Side-chain substitutions in a nanobody against a dynein light chain

The target is a dynein light chain from Petrosaviidae: MGTKGSQRLAVDGQRRRRSVSGTTIGAKQAAALLHVKVIAAEMAEFMQVHAFRSARRACAQQGDRFSTKQVASEIKKEFDKTYGPTWHCIVGTSFGSFVTHSRGCFLYFTMDNILIMLFMTRSHELLTS

The starting nanobody, numbered sequentially along its chain, is: QVQLQESGGGLVQAGGSLRLSCAASGSTFRIHPAGWYRQAPGKQRELVAVITPSSTDYADSVKGRFTISRDNAKNTVYLQMDSLRPEDTAVYYCNALNRRDPGKQYWGQGTQVTVSS

The two are predicted to dock like this:
Amino acid sequence: MGTKGSQRLAVDGQRRRRSVSGTTIGAKQAAALLHVKVIAAEMAEFMQVHAFRSARRACAQQGDRFSTKQVASEIKKEFDKTYGPTWHCIVGTSFGSFVTHSRGCFLYFTMDNILIMLFMTRSHELLTS
Amino acid sequence: QVQLQESGGGLVQAGGSLRLSCAASGSTFRIHPAGWYRQAPGKQRELVAVITPSSTDYADSVKGRFTISRDNAKNTVYLQMDSLRPEDTAVYYCNALNRRDPGKQYWGQGTQVTVSS
């Protein structure tokens, strides 16, 4: 996101067609198919699609007693495995949050009336190596 | 800046095959995870295939015909496209992440694939 020093992509008078498309094409189609509504995203498109599918899969694996903790755990585990540590996932029906996250590693969306927040922080080991 | 370079596109008859390659410059950048997208004229760009350290995945329209793979020694991602159809005609783009900074995306310039009847 963003032109130099701007939260918005830096634009001349022309609309930045790629930036608008790059944040919505593919991920938007997947969100529609999986009945996901994205609240906020700073994340690569295929990572968003991966998150939606991982969340759907984690929810489908729930039995009679739905556990938001188990859903969050499964999503976090999948993302750690695929993209490296350290990911965090919060799942609930209502929560406040304020987090610091690595650039390009934040996704907040709803699925089946639950809220899912997924983000990464840098590990200490990566900083010292 | 790391740059991704696609190659292998071209004109091919229906039923034919092409192999696309996506390579990155720079010894510290590893193409992994990565994806291939395509965009046909007048259509939205669509995700075609993804490769991660643990898995591959495909759009339904290409399953069984396309195979994504990676050569770690060459730091190159491939898309093998078999049994090509005219509806596969599009510009194909490679998208990859840096393993050290998965929030930063890299894109190639695209390579044209044209499948004639």
């Amino acid at each position: 996101m963003g032109t130099k020093g701007s939260q918005r992509l830096a634009v001349d008078g022309q609309r930045r067609r790629r930036s608008v498309s790059g944040t919505t094409i593919g991920a938007k189609q997947a969100a529609a198919l999986l009945h996901v509504k994205v609240i906020a995203a700073e994340m690569a498109e295929f990572m968003q699609v991966h998150a939606f599918r991982s969340a759907r899969r984690a929810c489908a694996q729930q039995g009679d007693r739905f556990s938001t903790k188990q859903v969050a755990s499964e999503i976090k585990k999948e993302f750690d495995k695929t993209y490296g540590p350290t990911w965090h996932c919060i799942v609930g029906t209502s929560f406040g949050s304020f987090v610091t996250h690595s650039r390009g590693c934040f996704l907040y969306f709803t699925m089946d009336n639950i809220l899912i927040m997924l983000f990464m922080t840098r590990s200490h080991e990566l900083l010292t190596s | 800046q790391v740059q991704l370079q696609e190659s292998g596109g071209g004109l091919v008859q229906a039923g034919g095959s092409l192999r696309l390659s996506c390579a990155a410059s720079g010894s510290t950048f590893r193409i992994h995870p990565a994806g291939w997208y395509r965009q046909a004229p007048g259509k939205q760009r669509e995700l075609v295939a993804v490769i991660t350290p643990s898995s591959t995945d495909y759009a339904d329209s290409v399953k069984g015909r396309f195979t994504i793979s990676r050569d770690n020694a060459k730091n190159t991602v491939y898309l093998q496209m078999d049994s090509l159809r005219p509806e596969d005609t599009a510009v194909y783009y490679c998208n990859a992440l840096n393993r050290r900074d998965p929030g930063k995306q890299y894109w190639g310039q695209g390579t044209q694939v044209t499948v004639s009847s």

All structures and effects described here are computed predictions and may not reflect real binding.

Round 1 tests V50W/D57E/G103L/Q105N, which is predicted to be strongly affinity-reducing. In the starting design, V50 of CDR2 packs on target F46, D57 forms a salt bridge with target R53, and Q105 of CDR3 rests on target A44. The variant has no reliable pose. Tryptophan may be too bulky beside F46, but any of the four substitutions could be responsible. The starting sequence remains the working design.

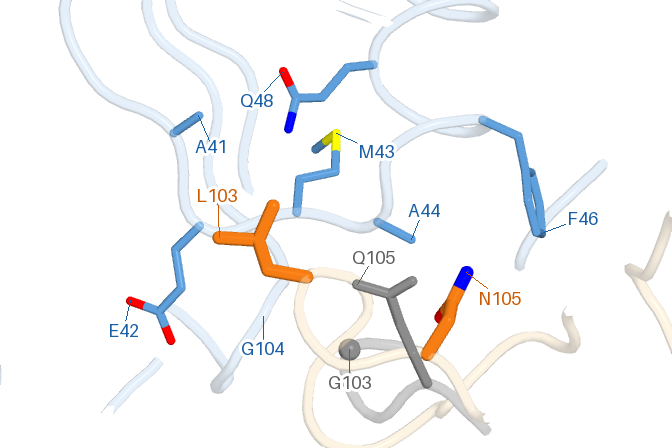
G103L and Q105N near target M43, A44 and G104, with the variant laid onto the earlier pose (old side chains gray, new ones orange, target residues blue). Only one of the repeated predictions is pictured each time, with dashes for its possible hydrogen bonds; the text follows the consensus of the predictions, so the two can differ.

For the round 2 variant, S54L/G103S/K104D/Q105M, predicted affinity falls sharply relative to the working design. Binder K104 lies near target R103, so aspartate might have turned repulsion into attraction. However, the variant also alters S54, which packs on target K81, and two other CDR3 residues. No dependable complex emerges, and the substitutions are dropped.

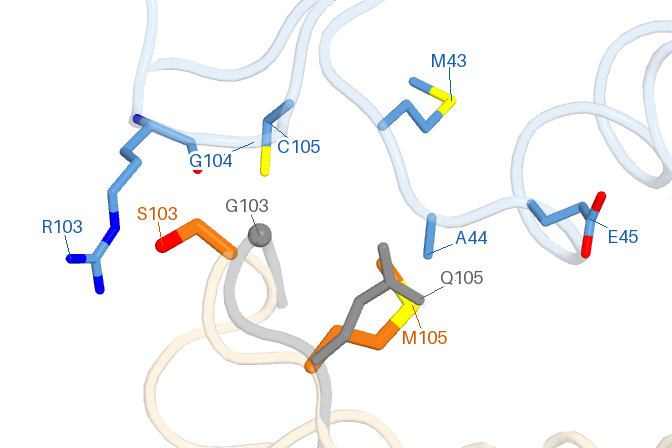
G103S and Q105M near target A44, R103 and G104, with the variant laid onto the earlier pose.

In round 3, the H32F/T52I change is expected to help binding. T52 packs on target T82, and isoleucine keeps that contact while also reaching target H50. Replacing a hydroxyl with hydrocarbon plausibly improves the packing. Position 32 in CDR1 makes no steady contact as either residue, and framework Y37 stops packing on target E45. Both substitutions enter the working design.

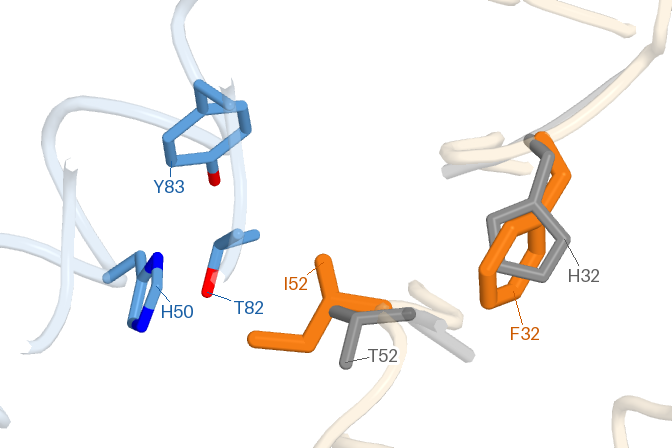
T52I and H32F with target H50, T82 and Y83.

Round 4 introduces P33A/P53G/T56I/L97I, and the prediction is improved binding. A33 keeps proline's contact with target F46 but gives up target Y83, while I97 touches target F46, M47 and Y83 just as leucine did. G53 loses proline's contact with target T82, and position 56 stays out of steady contact. The gains appear nearby: F32 now packs on target T82 and Y83, and I52 trades target H50 for F46. Removing the prolines may let these hydrophobic neighbors settle against the target. All four substitutions are carried forward.

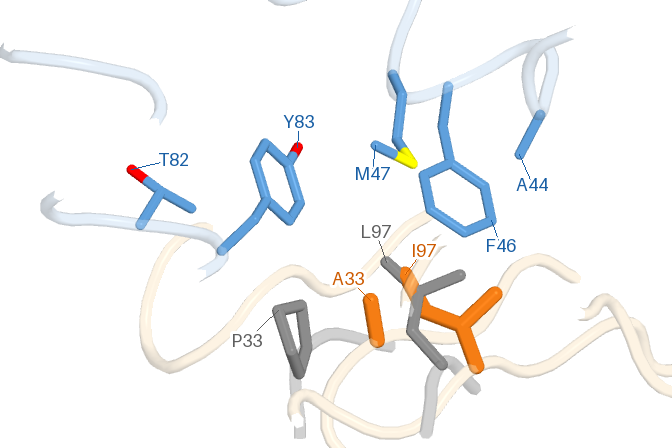
L97I and P33A with target F46, M47, T82 and Y83.

Round 5, A33Y/Y58F/R99K/D101Q, is computed to be strongly affinity-reducing. In the working design, R99 of CDR3 hydrogen-bonds to the backbone of target K81 and T82. Lysine keeps the charge and the packing on target Y83 but loses those bonds, probably because it lacks arginine's broad guanidinium group. Y33 still touches target F46 and Q101 packs on target R122, but the pose shifts and Y37 loses a hydrogen bond to target E45. The variant is set aside.

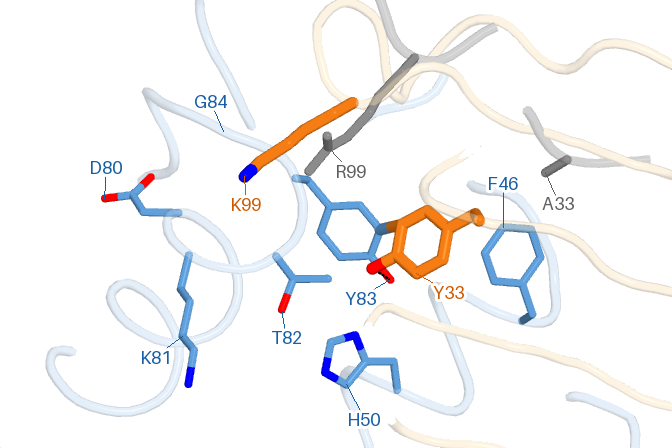
R99K and A33Y with target F46, K81, T82 and Y83.

With A33P/I52V/I97L/P102I in round 6, modelled affinity drops steeply. I102 reaches target W87 and C105 but gives up proline's contact with target M47. The shorter V52 touches target H50 instead of F46 and Y83, and L97 also misses Y83. The pose shifts, and R99 loses its bond to the target T82 backbone. The new contacts apparently cannot compensate for a disturbed core, and the working design stands.

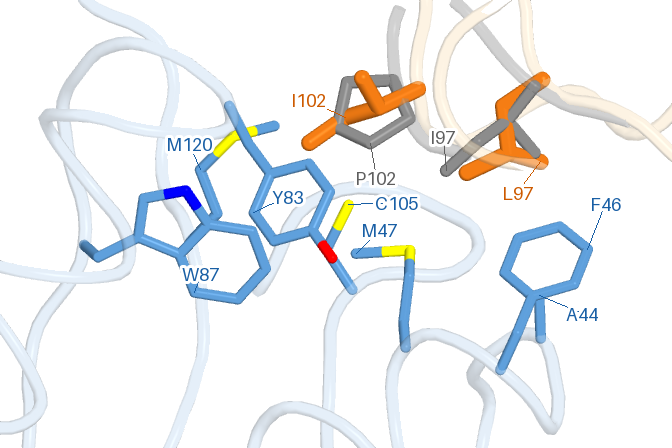
P102I and I97L near target M47, Y83, W87 and C105, with the old binder laid onto the new pose.

In round 7, the G35S/N95R change is predicted to hurt binding badly. Binder G35 and N95 both only graze target F46, and the variant cannot be placed with confidence. Light contact need not mean spare room: larger, polar side chains may crowd the aromatic ring. Neither substitution is kept.

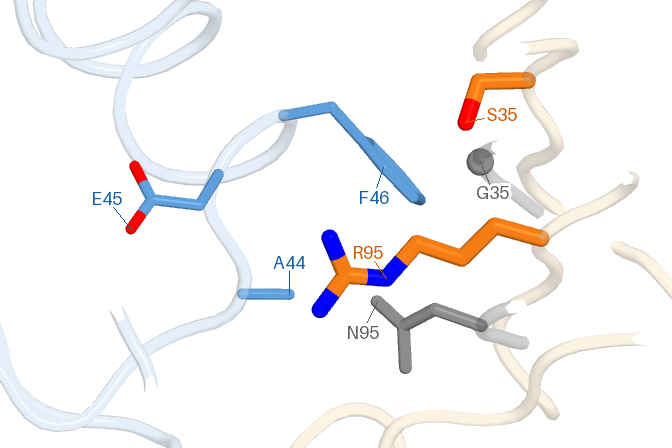
N95R and G35S near target A44, E45 and F46.

Round 8 tests R99M/G103D, and the prediction is severely impaired binding. Methionine cannot donate the hydrogen bonds that R99 makes to the target backbone. Aspartate could in principle pair with target R103, but it replaces a glycine whose flexibility CDR3 may need. With no reliable pose, these explanations remain conjecture, and the pair is discarded.

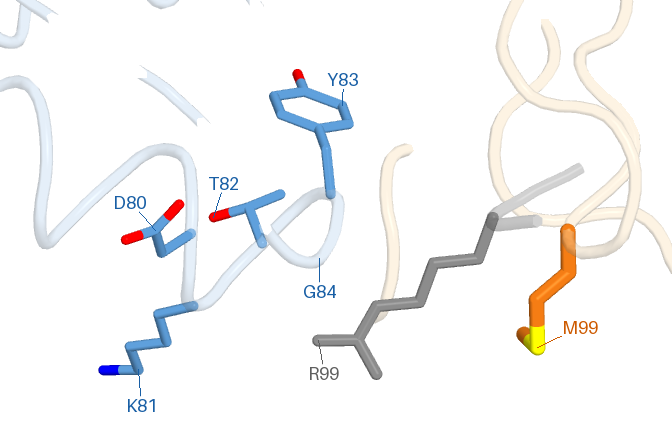
R99M near target K81, T82 and Y83, with the variant laid onto the earlier pose.

The round 9 set, F32T/I52V/I97W/R99Y, is expected to be strongly affinity-reducing. All four original residues pack on target Y83. The set shrinks two of them, greatly enlarges another and removes the arginine, which probably disrupts the fit around that ring. No trustworthy complex is found, and the working design is unchanged.

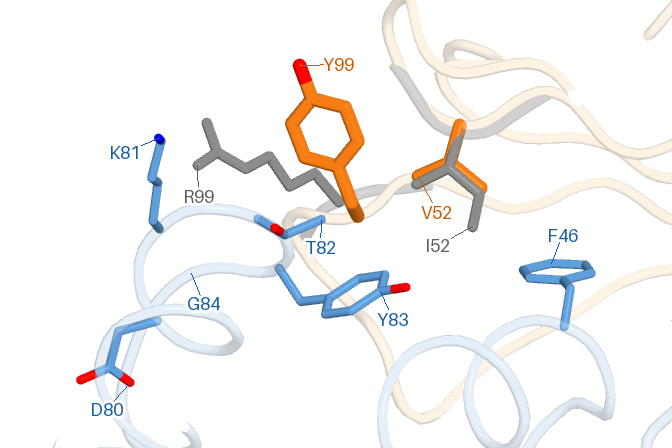
R99Y and I52V near target F46, T82 and Y83, with the variant laid onto the earlier pose.

For A33P/I97L in round 10, predicted affinity falls a long way. This pair reverses half of round 4. P33 regains target Y83, but L97, I52 and R99 all lose contact with it, and R99 also loses its bond to the target K81 backbone. The A33/I97 pair therefore seems to support its neighbors' contacts, although the two effects cannot be separated. The working design retains both.

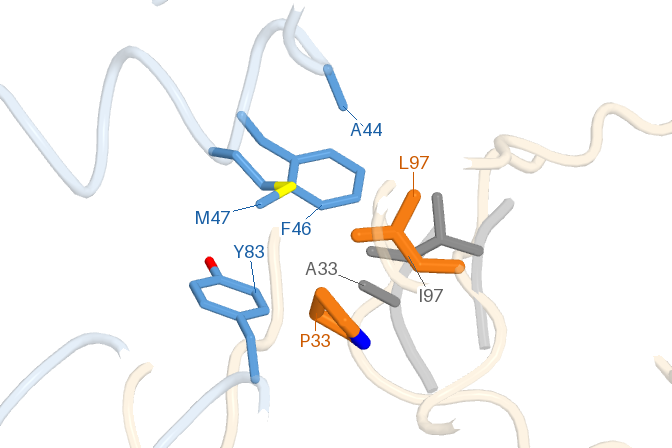
I97L and A33P with target F46, M47 and Y83.

In round 11, the I52M/D101W/G103A/K104R change is computed to hurt binding severely. It exchanges the branched I52, which sits on target F46 and Y83, for a flexible chain, and enlarges CDR3 residues that only brush target R122 and R103. The variant has no dependable pose to show which substitution matters, and it is dropped.

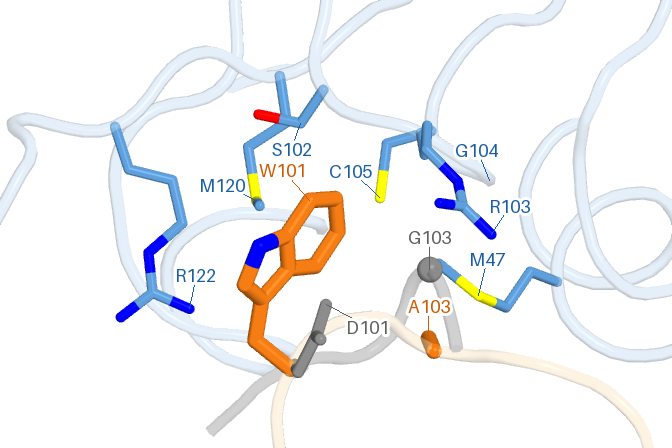
D101W and G103A near target R103, C105 and R122.

Round 12 brings G35Q/R99Y/P102R/G103A, and the prediction is greatly impaired binding. P102 packs on target M47, Y83 and M120, a largely nonpolar surface likely to suit arginine poorly. The set also removes R99 and adds bulk beside target F46. Again the binder cannot be placed reliably, and nothing is carried forward.

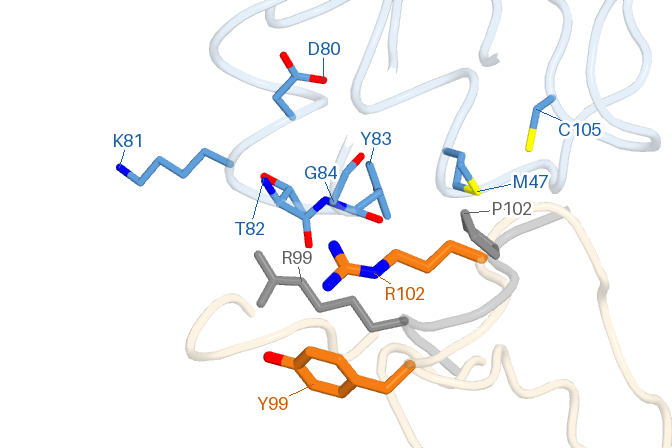
P102R and R99Y near target M47, T82 and Y83, with the variant laid onto the earlier pose.

Round 13, T28S/S54D/N98S/K104V, is predicted to be affinity-enhancing. Binder positions 28, 54 and 98 make no steady target contact before or after, and V104 loses lysine's slight contact with target R103. Removing a positive charge near that arginine may help, but the contacts do not really explain the gain. All four substitutions join the working design.

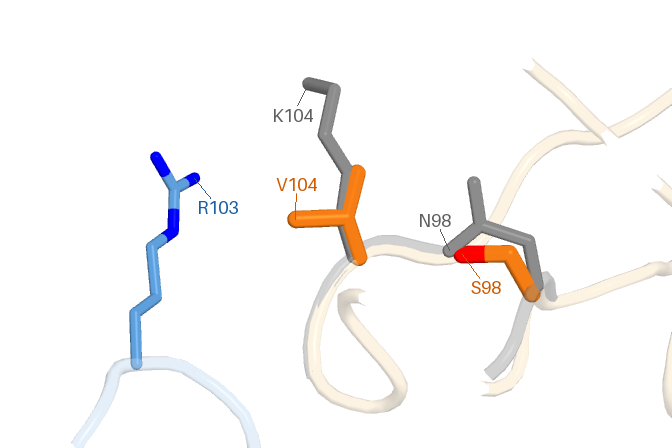
K104V and N98S with target R103.

For the round 14 variant, F32H/I97H, expected affinity falls markedly. H32 forms a hydrogen bond to the target T82 backbone but lacks phenylalanine's packing on T82 and Y83. H97 keeps target F46 yet loses M47 and Y83. P102 also parts from M47, and Y37 loses its bond to target E45. Polar rings seem a poor exchange for hydrophobic packing here, and the pair is rejected.

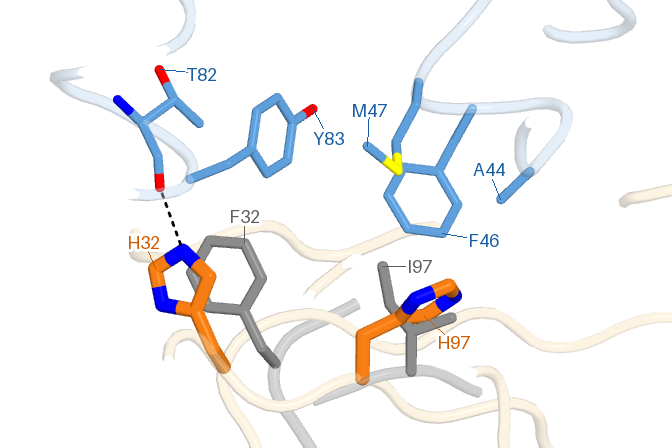
I97H and F32H with target F46, M47, T82 and Y83.

In round 15, the D57P/I97V change is predicted to hurt binding considerably. Proline loses the salt bridge with target R53 and the packing on target I25. Valine, one carbon shorter than isoleucine, reaches target F46 but not M47 or Y83. The pose shifts, and although Y58 gains target V49, the bonds from Y37 to target E45 and from R99 to target K81 disappear. The working design stays as it was.

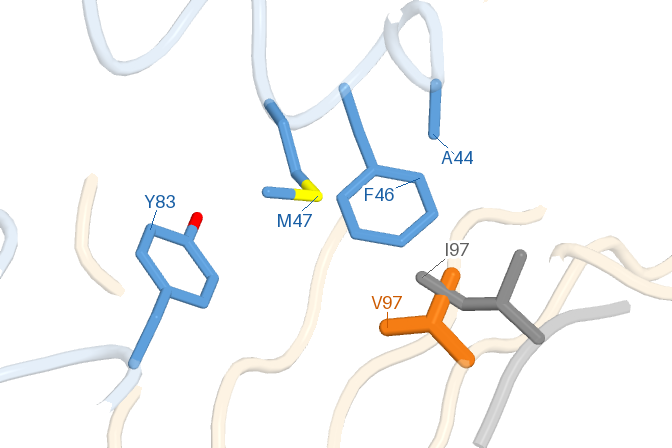
I97V with target A44, F46, M47 and Y83.

The best design overall combines the substitutions of rounds 3, 4 and 13. It has a confidently modelled interface and is predicted to bind far better than the starting nanobody: QVQLQESGGGLVQAGGSLRLSCAASGSSFRIFAAGWYRQAPGKQRELVAVIIGDSIDYADSVKGRFTISRDNAKNTVYLQMDSLRPEDTAVYYCNAISRRDPGVQYWGQGTQVTVSS

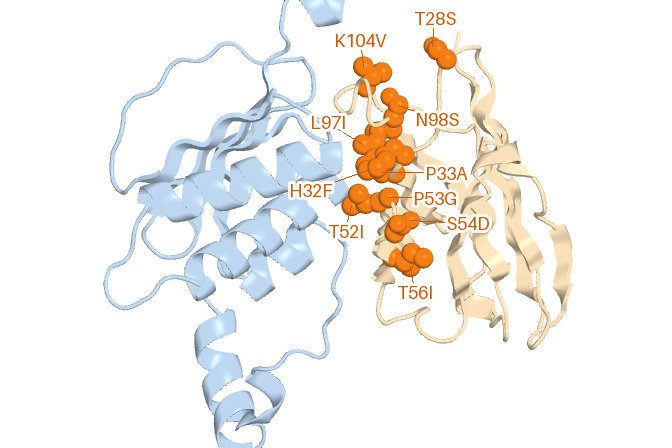
The whole final complex, with the target pale blue, the binder pale orange and side chains that differ from the start as orange spheres.

The predictions favor a binder that covers the target's helical F46, M47 and Y83 with closely fitted nonpolar side chains. These are phenylalanine at binder position 32, a small alanine at 33, valine at 50, isoleucine at 52 and 97, and proline at 102. Polar anchors surround this core: R99 bonds to the backbone of target K81 and T82, D57 pairs with target R53, and Y37 bonds to target E45.

The predictions disfavor added bulk beside target F46, shorter or polar side chains in the core, and replacement of binder R99, D57 or G103. Because every round changes several residues together, these preferences are inferred from combinations and are not established for any single position.